Engineer: The target is the COG4639 predicted kinase, possibly just one domain of it.

Target sequence: MNKLYVLVGIPGSGKSTWVANQRWDWSKTAVVSTDGLVEDYAKSVGKTYSEVFDEYMPTAVKLMAEQVQEARDAGKDIVWDQTSTTVASRAKKFKMLPDYQAIAVVFKTPDDEELRRRLRSRPGKVIPQRVIYQMKEHWQTPTLEEGFAEIWNT

Starting minibinder: MTLLEKIEKLLDKVLDALDTIIEVIQRDLKKKDGKSLERFAKKLKKEVKDLVKEVKKNGASEEGQNKFNDLVTSYQILMSELYQAIADAEQ

Structure prediction before any mutation:
């Protein structure tokens, strides 16, 4: 049975770094990410992520859904690199991939001290306080009752 | 573009996002999710309006530029959530 890794975490919580540090068999694994698609498009037209965001993000969401279907048709494991912080958003992924064994990979929101530490190490990358509050308000911790076979806390 | 012009353009984008959020709510999306997005967008709108006032009063500054960059990040997070909600509603 193919595996679906549903990443669960706010932007900046370490999802992409975690994905990069795993020993994936890339011939049998697909990573899907709207941010990755927007970054690739920006590079192809010689612009920054921010410059193309508005024109391309709607397309990127649709392309990511197509990439998921292509990976399923090819019998690949899927790493779903989005925030996926609500039960509803995760349920839609199960509906698209009903033949997959789902694993939640949970990335905790840094506390205020850890966030301040990360800001000092990466000047110009600030997660505004209101974004943290919004994500905490929406946050629904994954449960096995949703349909996950496993929950990994990173 | 000047910093003020960039901030005013961001305000227009946030206003457009609010209109789109209202449309998504009308598609019988879970009202809790739609109201949460609307609250986020309204808070972002207020902060962008406040920055317009600050820059009009005191001119462009490094602090103003940094605040603008933070608000662009917030806008992009809002829009990523909104586009995902639209895609979810269409399934």
């Amino acid at each position: 049975m193919n595996k679906l890794y549903v990443l669960v975490g706010i932007p900046g919580s370490g999802k992409s770094t975690w994905v990069a540090n795993q020993r994936w068999d890339w011939s049998k694994t697909a990573v899907v990410s709207t941010d990755g698609l927007v970054e690739d498009y920006a590079k192809s037209v010689g612009k920054t992520y921010s410059e193309v965001f508005d024109e391309y993000m709607p397309t990127a969401v649709k392309l990511m859904a197509e990439q998921v279907q292509e990976a399923r048709d090819a019998g690949k494991d899927i790493v779903w690199d989005q925030t996926s912080t609500t039960v509803a958003s995760r349920a839609k992924k199960f509906k698209m991939l009903p033949d997959y064994q789902a694993i939640a990979v949970v990335f905790k929101t840094p506390d205020d001290e850890e966030l301040r530490r990360r800001l000092r190490s990466r000047p110009g990358k600030v997660i505004p306080q209101r974004v943290i509050y919004q994500m905490k308000e929406h946050w629904q911790t994954p449960t096995l009752e949703e349909g996950f076979a496993e929950i990994w806390n990173t | 573009m000047t910093l003020l012009e960039k901030i005013e353009k961001l305000l227009d984008k946030v206003l457009d996002a609010l209109d789109t959020i209202i449309e998504v709510i009308q598609r019988d999306l879970k009202k809790k999710d739609g109201k949460s997005l609307e609250r986020f967008a309204k808070k972002l709108k207020k902060e962008v309006k406040d920055l317009v006032k600050e820059v009009k009063k005191n001119g462009a500054s490094e602090e103003g530029q940094n605040k603008f960059n933070d608000l662009v990040t917030s806008y992009q997070i809002l829009m990523s959530e909104l586009y995902q909600a639209i895609a979810d509603a269409e399934q």

Analyst: Every structure and outcome here is a computed prediction, with no laboratory measurement behind it.

Engineer: What does Ile22→Leu do in the binder's first helix?

Analyst: Predicted affinity increases, so it becomes the template, the design that later edits build on. Neither side chain holds a steady contact with the target, leaving the gain unexplained, though leucine generally suits helices better.

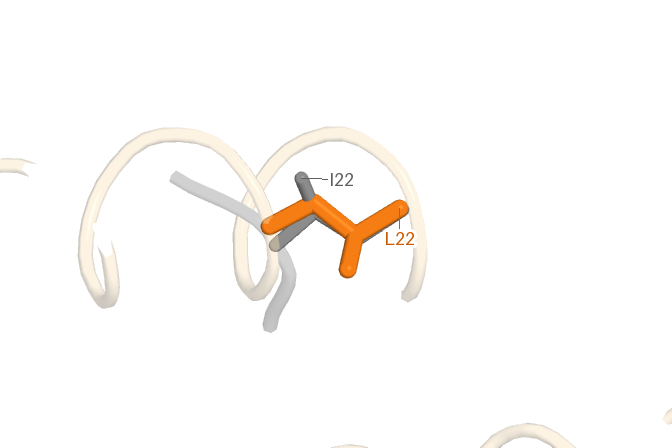
Ile22→Leu, with the old side chain gray and the new one orange; target residues, blue in close-ups, are too distant to appear. In every panel, a dashed line is a polar contact in that particular model; the text counts only contacts that most of the models share.

Engineer: And Arg39→Glu + Ser74→Ala + Gln84→Asn, across the second and third helices?

Analyst: Predicted binding is far weaker, with no reliable placement on the target. Arg39 formed a salt bridge with target Glu137, which glutamate could repel. Ser74 hydrogen-bonded to target Arg130, which alanine's side chain cannot do, while Gln84 only grazed the target. No single edit can be blamed.

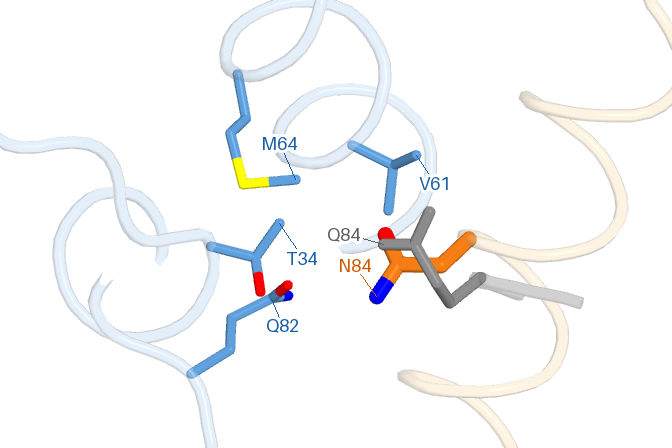
Gln84→Asn near target Thr34, Val61, Met64 and Gln82.

Engineer: How about Gln26→Lys + Leu78→Val, in the first and third helices?

Analyst: This is expected to be a stronger binder, and both edits join the template. The contacts don't show why: neither position steadily meets the target, and binder Tyr75 even stops resting against target Phe53.

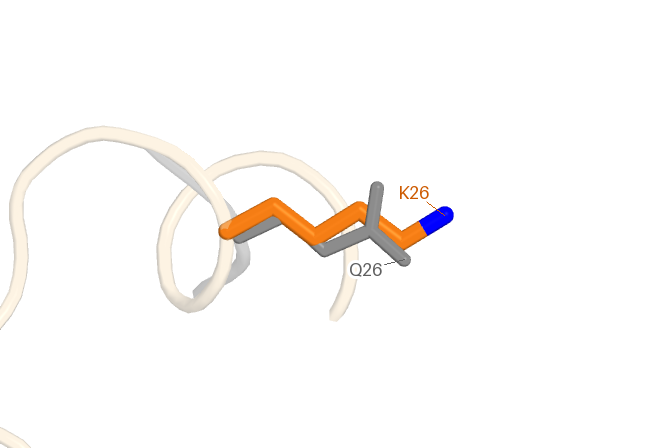
Gln26→Lys, with no target residue near enough to draw.

Engineer: What comes of Gln76→Arg + Ser80→Asn + Glu81→Asp, all in the third helix?

Analyst: The calculation strongly disfavors them, and the binder's position becomes uncertain. Gln76 lay against target Tyr49 and Phe53 and hydrogen-bonded to Ser50, whereas the other two made only glancing contact. Arginine may fit that spot poorly, but asparagine and aspartate could also loosen the helix.

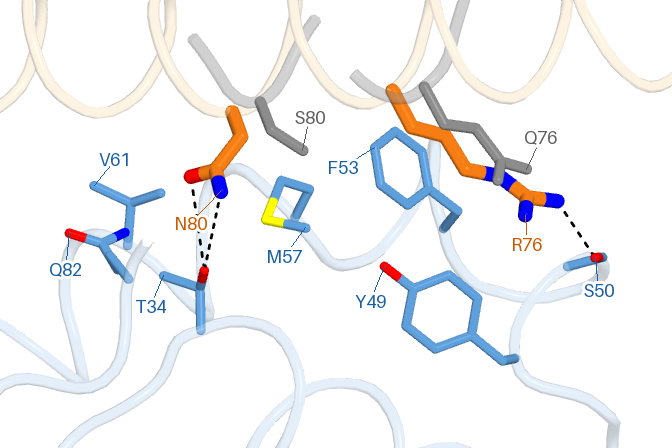
Gln76→Arg + Ser80→Asn, with target Tyr49, Ser50, Phe53 and Met57.

Engineer: Does Asp70→Glu, earlier in that helix, matter?

Analyst: Predicted affinity is essentially unchanged, so the template keeps aspartate. Either acid leans on Pro128 in a target loop, and the extra length finds no new partner.

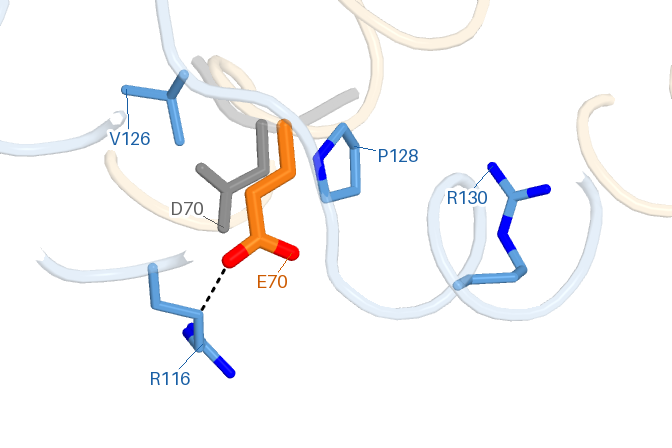
Asp70→Glu beside target Val126, Pro128 and Arg130.

Engineer: What about Gln76→Glu?

Analyst: It is predicted to strengthen binding and is carried forward. Glutamate keeps the contacts with target Tyr49 and Phe53 and the hydrogen bond to Ser50, and now also nestles against that serine. Binder Tyr75 regains target Phe53. A similarly shaped, charged acceptor probably suits the serine hydroxyl better.

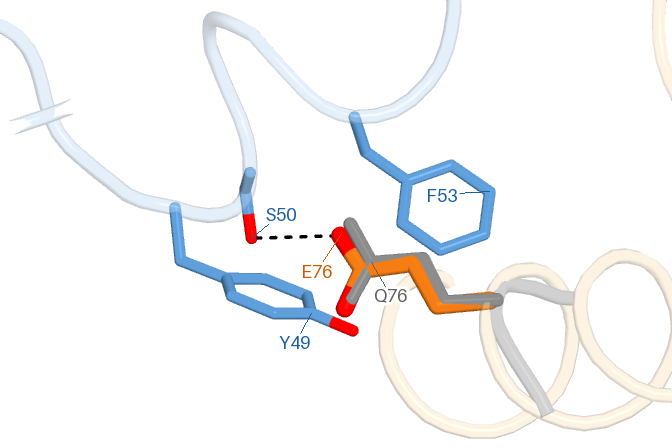
Gln76→Glu with target Tyr49, Ser50 and Phe53.

Engineer: And Thr73→Val, one helical turn back?

Analyst: Predicted binding stays about level, and threonine remains. Both sit against target Pro128, suggesting that shape matters more here than the hydroxyl. Binder Phe40 loses target Val131 and binder Ser74 loses its hydrogen bond to target Arg130, at no evident net cost.

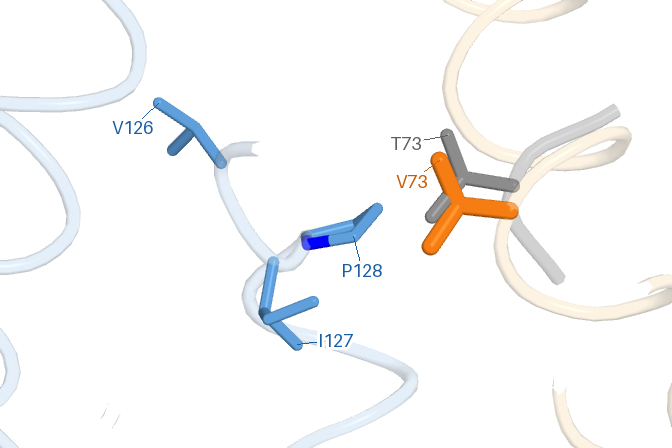
Thr73→Val by target Val126, Ile127 and Pro128.

Engineer: Where does Glu47→Pro + Tyr75→Asn, in the second and third helices, lead?

Analyst: To much weaker predicted binding, without a dependable bound arrangement. Glu47 made a salt bridge with target Arg130; Tyr75 covered target Phe53 and Asp54 and hydrogen-bonded to the latter. Proline may disrupt the helix, and asparagine lacks the ring's reach. Either could be responsible.

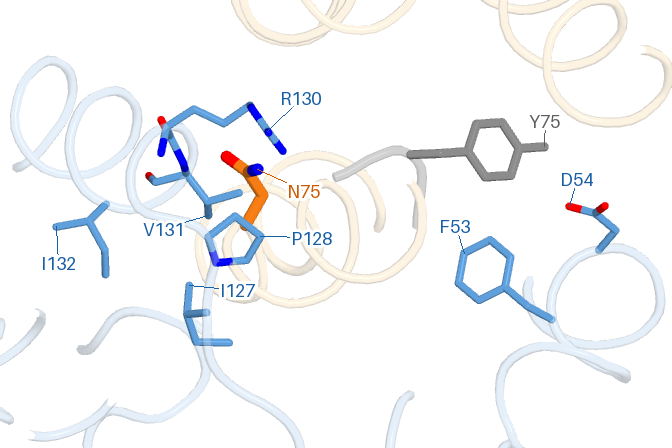
Tyr75→Asn overlaid on the template's pose, with target residues including Phe53 and Asp54.

Engineer: How does Asp88→Glu fare, near the end of the third helix?

Analyst: Predicted affinity decreases, so aspartate stays. Both acids touch target Lys92 and form a salt bridge with it, but binder Tyr75 no longer presses against target Asp54. The longer side chain may nudge the helix out of place.

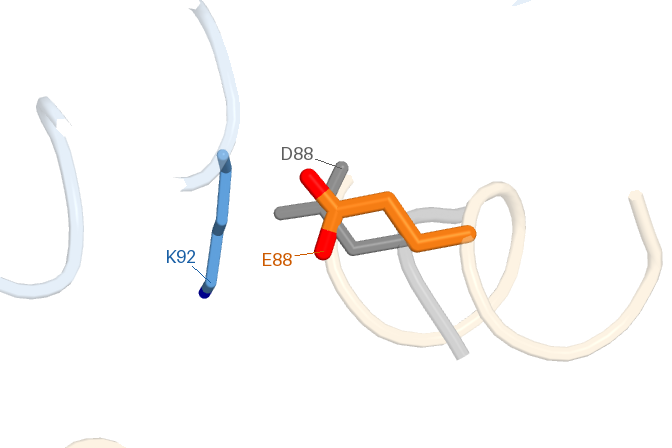
Asp88→Glu and target Lys92.

Engineer: What happens with Ser36→Thr + Glu76→Val + Met79→Leu, in the second and third helices?

Analyst: This is expected to be a much weaker binder, and how it would dock is unclear. Ser36 hydrogen-bonded to target Gln134 and His138, Glu76 to target Ser50, and Met79 lay on target Phe53. Valine's side chain cannot hydrogen-bond, and the other replacements add branching, but their effects can't be separated.

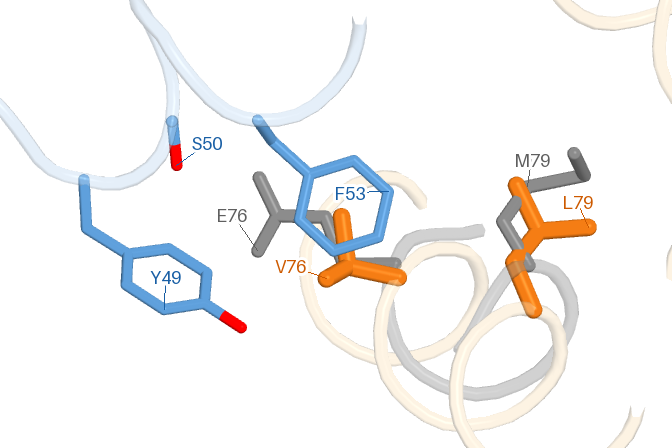
Glu76→Val + Met79→Leu superimposed on the template's pose, with target Tyr49, Ser50 and Phe53.

Engineer: And Glu76→Phe?

Analyst: It is predicted to weaken binding sharply. The ring still touches target Tyr49, Ser50 and Phe53, but the hydrogen bond to Ser50 disappears. Binder Tyr75 also loses target Phe53, and binder Gln84 its bond to target Gln82, while binder Thr73 gains one to the target's Val126 backbone. Despite its aromatic neighbors, this position seems to need a hydrogen-bond acceptor.

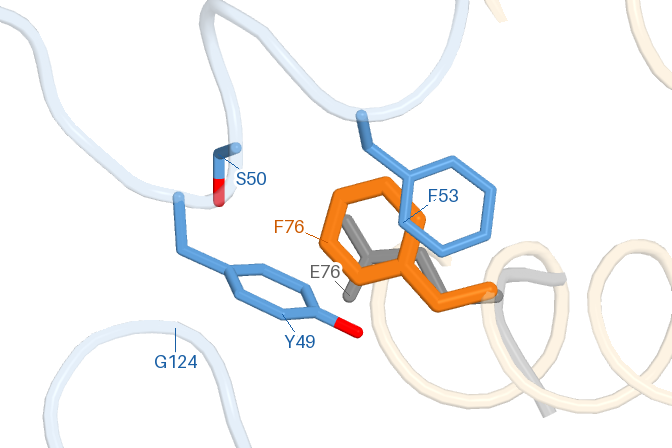
Glu76→Phe among target Tyr49, Ser50, Phe53 and Gly124.

Engineer: What of Phe40→Ser + Glu90→Phe, in the second and third helices?

Analyst: Predicted affinity drops steeply, and no convincing complex emerges. Phe40 spread across target Arg130, Val131 and Gln134, too much surface for serine to cover. Glu90 had no lasting target contact, so losing Phe40 is the likelier cause, though it isn't isolated.

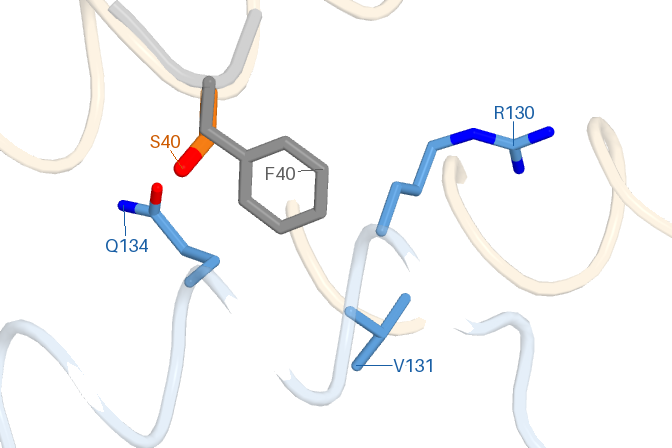
Phe40→Ser placed on the template's pose, with target Arg130, Val131 and Gln134.

Engineer: How is Leu71→Arg, in the third helix?

Analyst: Heavily disfavored by the calculation, with no trustworthy binding position. Leu71 only brushed target Arg130. Arginine might repel that residue, or disturb the hydrophobic packing between the binder's own helices.

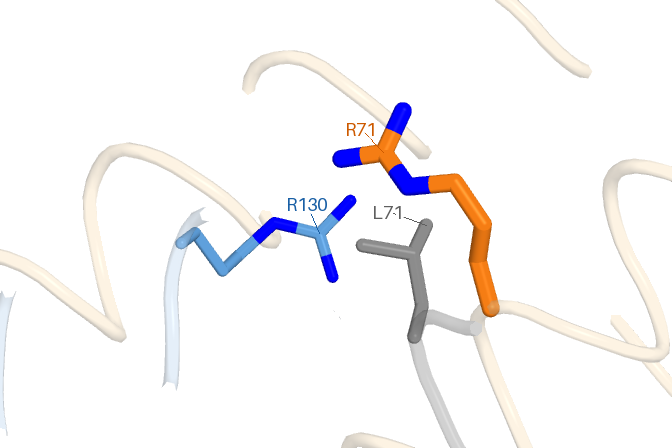
Leu71→Arg laid over the template's pose, near target Arg130.

Engineer: What does Leu22→Gln + Glu47→Lys + Tyr83→Phe do, with an edit in each helix?

Analyst: Predicted binding is far stronger, and this becomes the template. The binder shifts on the target. Gln22 meets target Met135 and His138, where leucine had no steady contact. Lys47 gives up glutamate's salt bridge with target Arg130, and Phe83 keeps tyrosine's hydrophobic contacts with target Met57 and Pro58.

Binder Asp12 now pairs with target Arg130, and binder Leu15 reaches target Arg130 and Gln134. Meanwhile binder Lys13, Ser36 and Phe40 let go of target Asp54, His138 and Val131, respectively. The first helix's new grip plausibly explains the gain, but no one edit can be credited.

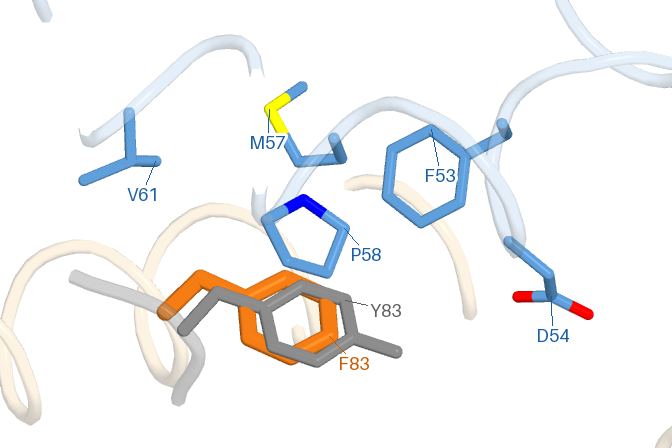
Tyr83→Phe with target Phe53, Met57, Pro58 and Val61.

Engineer: And Met79→Arg + Gln84→Thr, in the third helix?

Analyst: Predicted affinity hardly moves, so neither is kept. Arg79 retains target Phe53, adds Met57 and forms a salt bridge with Asp54. Thr84 preserves the hydrogen bond to target Gln82 but packs less closely. Other contacts appear, yet binder Glu23 and Lys26 lose target His138 and Gln140, respectively, so gains and losses may cancel.

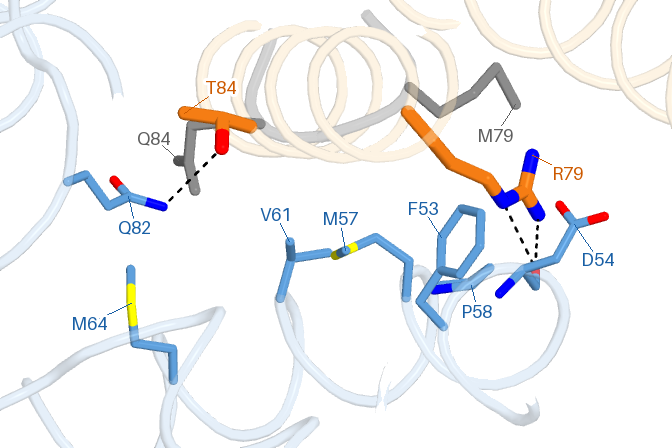
Met79→Arg + Gln84→Thr, with target Phe53, Asp54, Met57 and Gln82.

Engineer: What about Ile25→Met + Glu81→Arg + Gln91→Glu, in the first helix, third helix and tail?

Analyst: The calculation disfavors them, and the template stands. Met25 keeps a backbone hydrogen bond to target Thr86 but loses isoleucine's packing there. Arg81 keeps target Thr83 and adds Thr85 and Met135, while binder Leu18 loses that methionine. Glu91 only skims target Lys92, whereas glutamine lay against it and Met96. The lost packing may outweigh the additions.

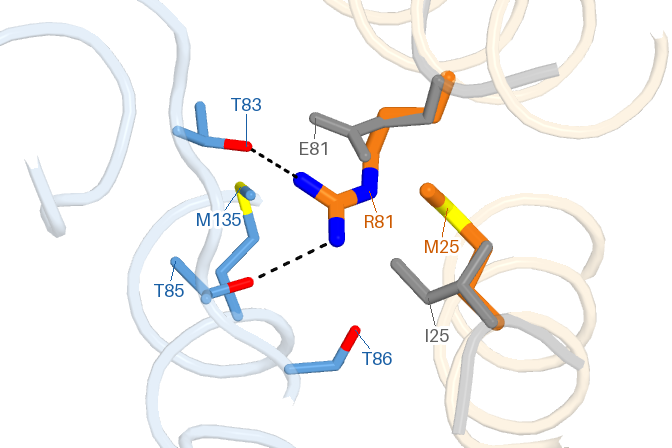
Ile25→Met + Glu81→Arg, with target Thr83, Thr85, Thr86 and Met135.

Engineer: Which design comes out best overall?

Analyst: The template from the Leu22→Gln + Glu47→Lys + Tyr83→Phe step, which also carries Lys26, Glu76 and Val78. It is expected to be a far stronger binder than the starting design, and its interface is modelled with confidence.

Final sequence: MTLLEKIEKLLDKVLDALDTIQEVIKRDLKKKDGKSLERFAKKLKKKVKDLVKEVKKNGASEEGQNKFNDLVTSYEIVMSELFQAIADAEQ

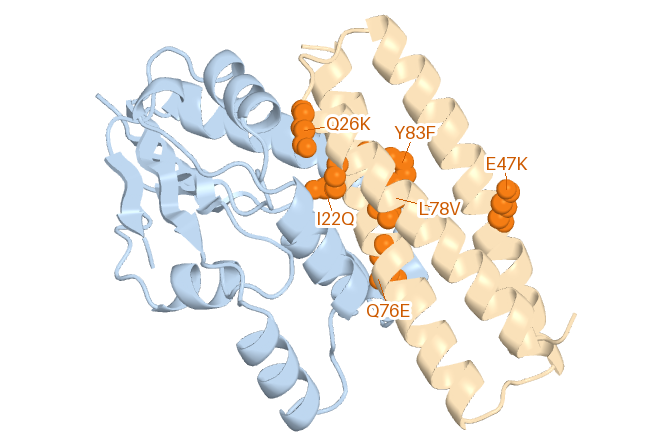
The final complex, with the target pale blue, the binder pale orange and side chains that differ from the start as orange spheres.

Engineer: So what does this target want from a binder?

Analyst: The predictions favor a grip shared by the first and third helices. The clearest preference is a hydrogen-bond acceptor at binder position 76, best met by glutamate, facing target Ser50. Around it, binder Tyr75, Met79 and Phe83 supply aromatic or hydrophobic surface for target Phe53, Met57 and Pro58, and binder Ile77 does so for target Pro11, Ile127 and Val131. The short acid at binder position 88 is preferred beside target Lys92, while positions 70 and 73 tolerate conservative swaps.

On the first helix, the favored design sets an acid, Asp12, against target Arg130, hydrophobic Leu15 and Leu18 along target Arg130, Val131 and Met135, and polar Gln22, Glu23 and Lys26 around target His138. Those roles rest mainly on modelled contacts rather than isolated edits.

The predictions argue against phenylalanine at binder position 76, arginine at 71 and glutamate at 88. Less certainly, since the edits came in groups, they discourage shrinking binder Phe40 or Tyr75, or placing proline within a helix.